Scientist: The target is a saposin B-type domain-containing protein from Strongyloidea.

Its sequence: MQTLLTTISSILLALSSAQKDGMMCSFCMTIVANTQDAYGPAIENTTDLELLRYFQKECPRYAVKSTMLAGECEYLVSEHPLVFFRDLRTGKSPLDTCMDCGSC

The starting minibinder: NEIEELKEEMKALILLYQILEAIEAILDALEEDLNEWIDENEGDGGEAEAKKALVSKIINPLKEIVKELQKIVAARYDAVRRRKSRLEQ

The two are predicted to dock like this:
Amino acid sequence: MQTLLTTISSILLALSSAQKDGMMCSFCMTIVANTQDAYGPAIENTTDLELLRYFQKECPRYAVKSTMLAGECEYLVSEHPLVFFRDLRTGKSPLDTCMDCGSC
Amino acid sequence: NEIEELKEEMKALILLYQILEAIEAILDALEEDLNEWIDENEGDGGEAEAKKALVSKIINPLKEIVKELQKIVAARYDAVRRRKSRLEQ
């Protein structure tokens, strides 16, 4: 009973915000933040090939949480690789990176 | 204009996907509450068996249907987004 009530309340809050075009922006920022956490400062020294191999492994793992999150990951790498990898290496914020890629 | 139509379809697919996630979350919560009741009442064989059957024969198959619909919607969204990206080049 209590679990169902708290879940319904959370869904109502989430649906009230679902009218905004923010879900893919949030997914992109999550992907950027996780990548920054995984590499730390070493990301500055990565090549495009190294990042491509990283995302070939990581993008499928996102599908455990959400099919569309994994889809956003693959989209960034396949449709905006140069901008995406450049902004990762130069340390741009998740928001700025995702604005440059068009997800925000 | 085709790009604007694709944008509107993407918005609708995002909403549909979020609705499917909400339905899955409701089914997860219902299953969790039923399992908690079952664990607290292990000695009540008839009602516990009915609740176990509800979970295994109705809730879990519904969750699988919702997961398959999520995959279909995500695949359509990806196709529409890629078409829009190609038209914008």

What is the site like?

Colleague: It is mostly helical, with greasy, polar and charged side chains. Every structure and outcome here is computed, not measured. The starting binder has no reliable placement, and each mutant makes swaps in the best design so far.

Scientist: Does A22I+R81M push predicted affinity up or down?

Colleague: Down, so the start stays. Both helices become greasier, but with neither design reliably placed, contacts cannot explain why.

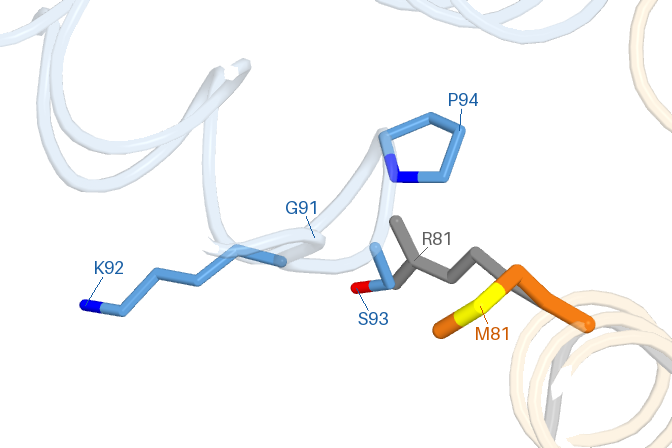
R81M near target Gly91, Lys92, Ser93 and Pro94, with the old binder overlaid on the new pose (old side chain gray, new orange, target blue). Here and below, any dashes link polar atoms that lie close in one sampled model; the text counts only contacts that most of the models share.

Scientist: Your verdict on Y17L+Y77I: help, hindrance or neither?

Colleague: A predicted hindrance, so we keep the start. Each helix trades a tyrosine for an aliphatic side chain, but placement stays too uncertain to interpret.

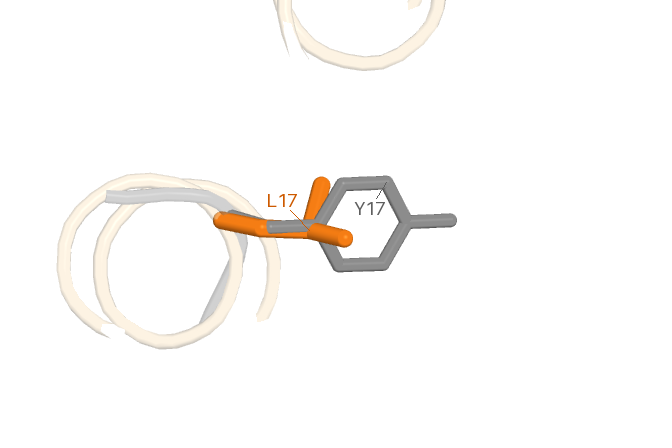
Y17L, with the old binder overlaid on the new pose and no target residue nearby.

Scientist: Does K11E+A74T tighten or loosen the modelled complex?

Colleague: It tightens it greatly, and both swaps carry forward. The binder now has a defined position. Its Thr74, on helix 2, hydrogen-bonds to target Thr67 and rests against Thr67 and Met68, which suits a side chain bearing both hydroxyl and methyl. Binder Glu11 makes no lasting contact, though neither swap is tested alone.

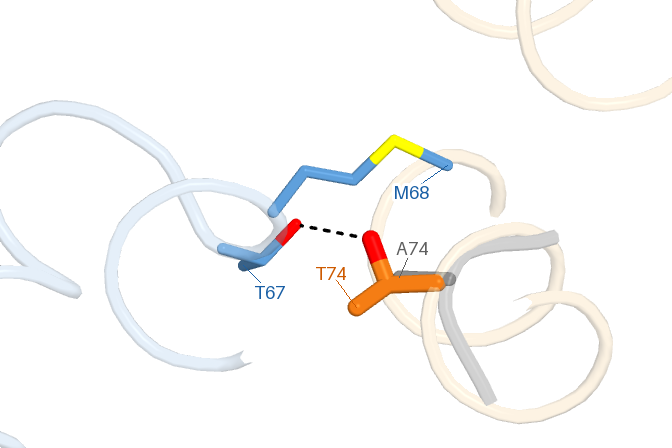
A74T with target Thr67 and Met68.

Scientist: Does V73A+Y77F make a better or worse binder?

Colleague: Neither; it is predicted to be comparable and isn't kept. Binder position 73 still grazes target Met68, and either ring at 77 lies against target Met24 and Met68, suggesting that the hydroxyl is dispensable.

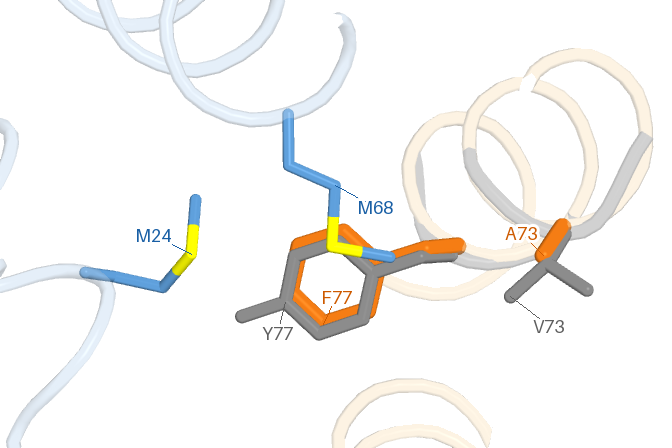
Y77F and V73A with target Met24 and Met68.

Scientist: Is binding lost with R81K?

Colleague: Yes, predicted binding declines. Lysine keeps arginine's salt bridge to target Glu72 and its packing against Tyr75, while binder Leu30 and Arg82 gain packing, so the contacts don't explain it. Perhaps arginine's broad, flat tip fits better.

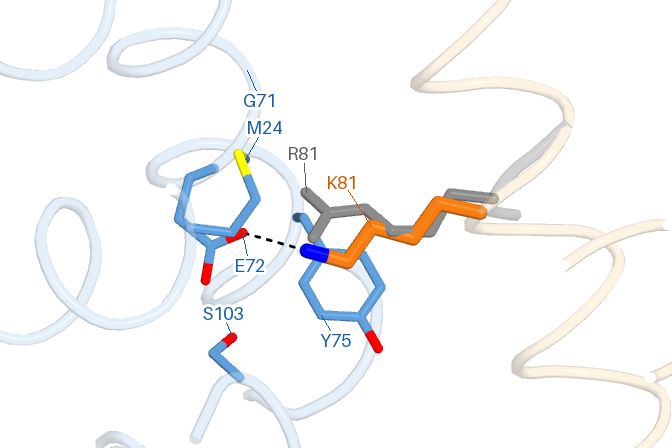
R81K with target Glu72 and Tyr75.

Scientist: True or false: K71S+R81N binds less well than the best design so far.

Colleague: True, far less well in the prediction, with no dependable placement. Binder Lys71 only brushed target Thr67, so I suspect the short, neutral Asn81, which cannot form the salt bridge, but the swaps aren't separated.

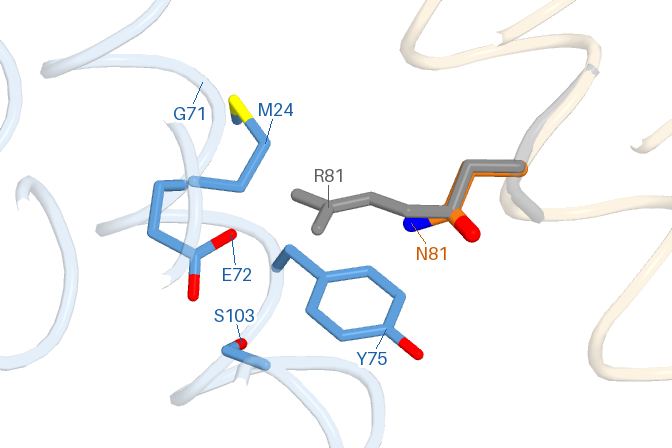
R81N overlaid on the earlier pose, with target Glu72 and Tyr75.

Scientist: Does Q70S move affinity up or down?

Colleague: Neither direction, the model suggests, and it isn't kept. Both side chains only skim target Thr67. Binder Tyr17 loses a hydrogen bond to that residue without evident cost.

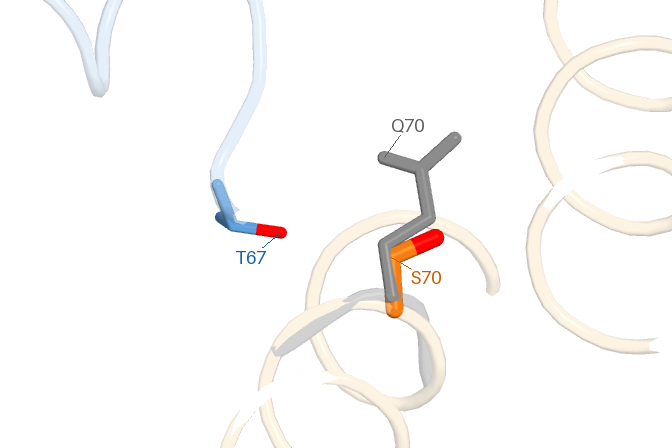
Q70S with target Thr67.

Scientist: Is D33I a help, a hindrance or neither?

Colleague: Neither, by prediction, so binder Asp33 stays. From helix 1, it hydrogen-bonds to target Thr3 and the backbone of Met1 and Leu4, and nestles against Met1 and Thr3. Isoleucine instead leans on Leu4, while binder Ala29 loses contact with Thr3. Greasy contact may offset the lost bonds.

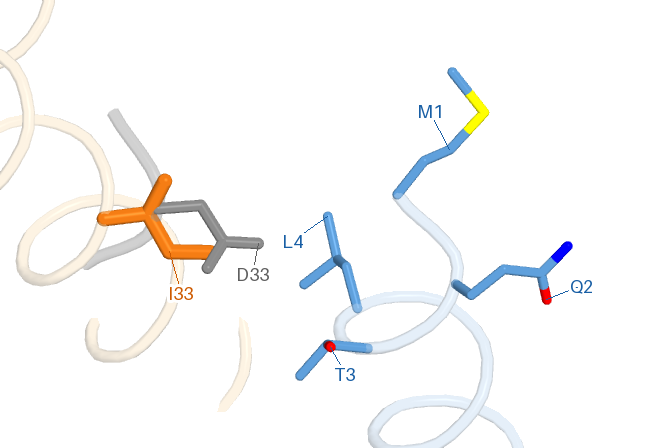
D33I with target Met1, Gln2, Thr3 and Leu4.

Scientist: In the model, does L15V+A22R tighten or loosen the complex?

Colleague: It loosens it greatly, leaving no clear docking position. Binder Leu15 had no stable contact, whereas Ala22 sat against target Ile11. A long, charged arginine probably fits that greasy spot badly, though V15 may contribute.

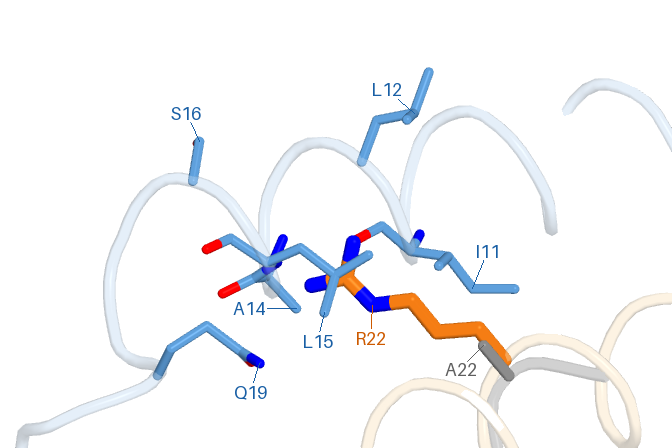
A22R overlaid on the earlier pose, with target Ile11 and Leu15.

Scientist: Would you assess L15F+Y17F as a better or worse binder?

Colleague: A worse one, as computed. Binder Phe15 gains contact with target Gln19. Phe17 still meets target Met68, but loses tyrosine's packing against Met23 and its hydrogen bonds to Ser66 and Thr67. The missing hydroxyl is a plausible cause, but isn't isolated.

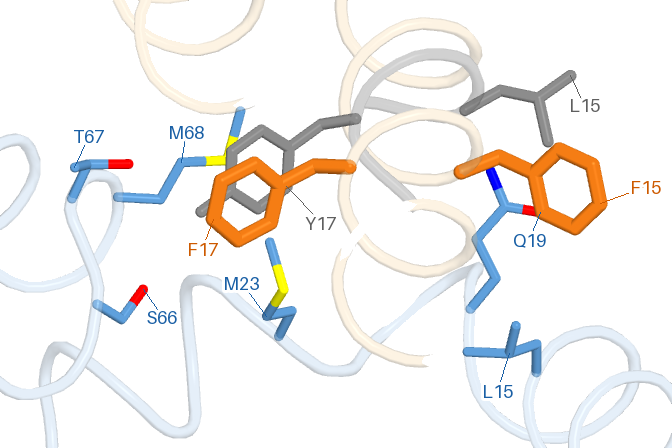
Y17F and L15F with target Gln19, Met23, Ser66, Thr67 and Met68.

Scientist: Is binding lost with R81H?

Colleague: Yes, predicted binding falls sharply and placement becomes uncertain. Histidine is shorter and mostly uncharged, so it probably cannot replace arginine's pairing with target Glu72.

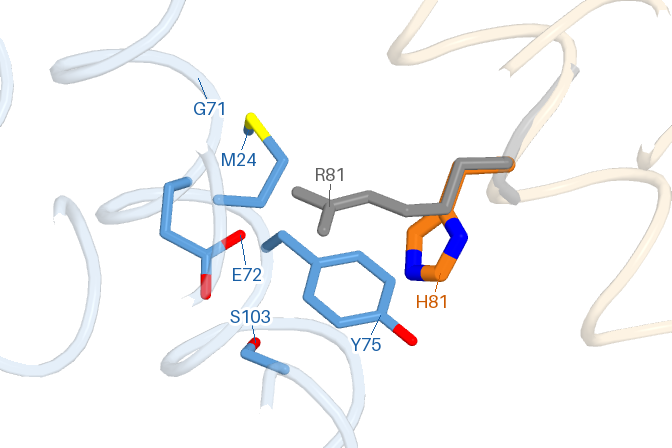
R81H overlaid on the earlier pose, with target Glu72 and Tyr75.

Scientist: True or false: V73Y no longer binds as well as the best design so far.

Colleague: True; it is expected to bind far less well, and has no settled position. Binder Val73 only grazed target Met68, and alanine was tolerated in a double mutant, so tyrosine may simply be too bulky.

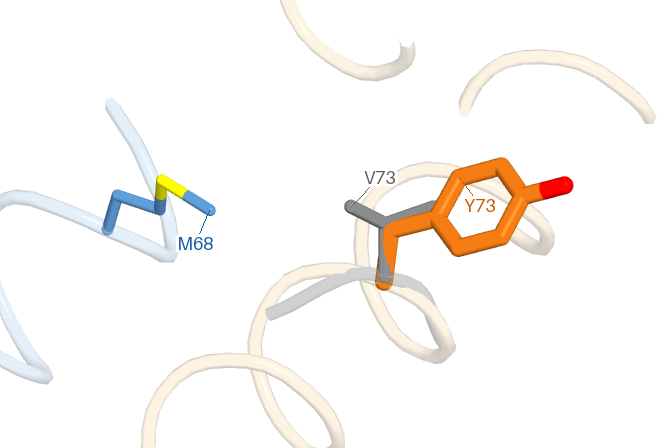
V73Y overlaid on the earlier pose, with target Met68.

Scientist: In your opinion, does R81E push affinity up or down?

Colleague: Far down in the model, with no reliable docking. A negative charge would now face target Glu72, presumably turning attraction into repulsion.

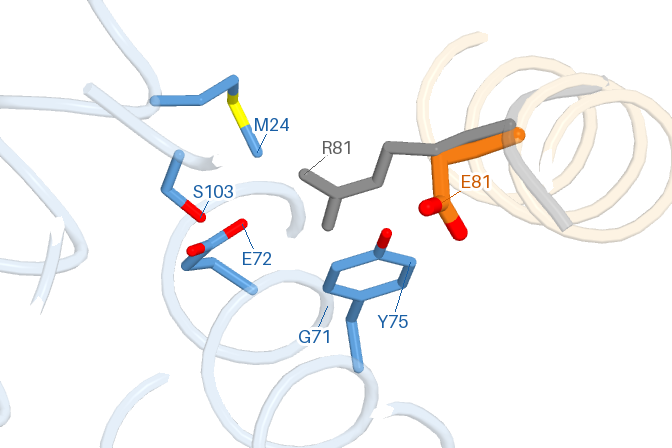
R81E overlaid on the earlier pose, with target Glu72 and Tyr75.

Scientist: Your verdict on L30F+Q70G: help, hindrance or neither?

Colleague: Neither, really, for predicted binding, so it isn't kept. Binder positions 30 and 70 still just brush target Leu4 and Thr67, respectively. Binder Arg81 gains a hydrogen bond to the backbone of target Gly71, with no apparent benefit.

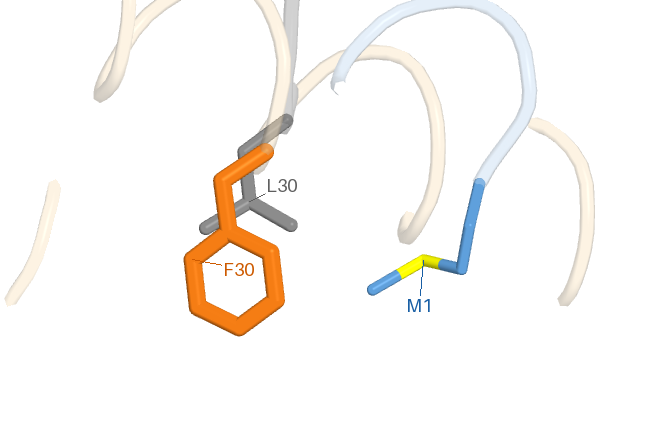
L30F with target Met1.

Scientist: Does Q70S+Y77L tighten or loosen the computed complex?

Colleague: It loosens it greatly, and the arrangement becomes doubtful. Q70S alone was neutral, which points to Y77L. Leucine is greasy too, but target Met24 and Met68 seem to prefer an aromatic face, as methionines often do.

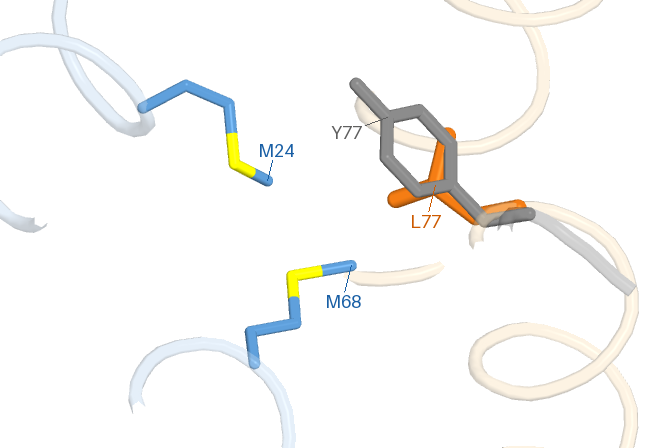
Y77L with target Met24 and Met68.

Scientist: Does R82N turn this into a better or worse binder?

Colleague: A far worse one, by prediction, without a trustworthy placement. Binder Arg82 made a hydrogen bond to target Ser78 and a salt bridge to Glu79. Asparagine lacks the charge and probably the reach.

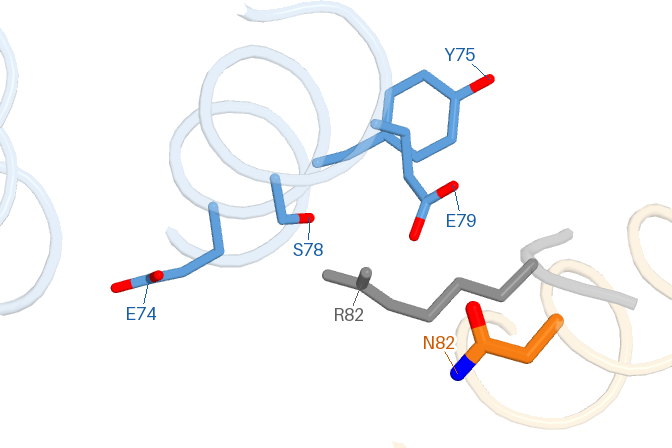
R82N overlaid on the earlier pose, with target Ser78 and Glu79.

Scientist: Is binding lost with D78F?

Colleague: No, predicted binding rises greatly, and the swap is kept. Binder Asp78 scarcely reached target Gly71, whereas phenylalanine settles against Met24, Gly71, Glu72 and Tyr75. The ring probably fills the space over the glycine, and removing a negative charge near Glu72 may help. Binder Arg82 also gains packing against target Tyr75 and Glu79, while binder Tyr17 loses its contact with Met23.

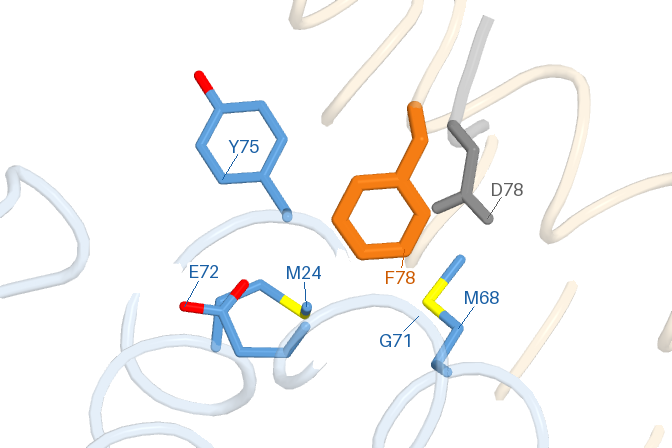
D78F with target Met24, Met68, Gly71, Glu72 and Tyr75.

Scientist: Which design is best overall?

Colleague: K11E+A74T+D78F, predicted to bind far better than the start, with a confidently modelled interface.

Its sequence: NEIEELKEEMEALILLYQILEAIEAILDALEEDLNEWIDENEGDGGEAEAKKALVSKIINPLKEIVKELQKIVTARYFAVRRRKSRLEQ

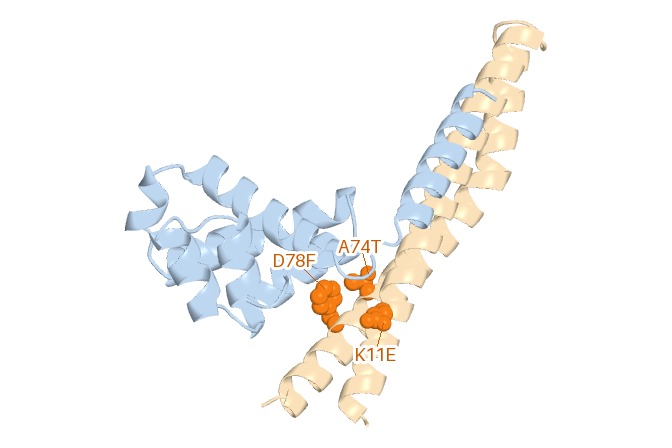
The final complex, with the target pale blue, the binder pale orange and side chains changed from the start as orange spheres.

Scientist: What does this target want from a binder?

Colleague: On helix 2, the predictions favor aromatic rings at 77 and 78, covering the target's Met24, Met68 and Gly71 patch. They favor arginines at 81 and 82, facing target Glu72 and Glu79; at 81, even lysine falls short. Binder Tyr17 and Thr74 offer hydroxyls to the target's Ser66 and Thr67 region, though their support comes from paired swaps.

Binder positions 30, 33 and 70 seem more forgiving. The predictions argue against bulk at 73, a long charged side chain at 22, losing the ring at 77, and giving up the positive charge at 81 or 82.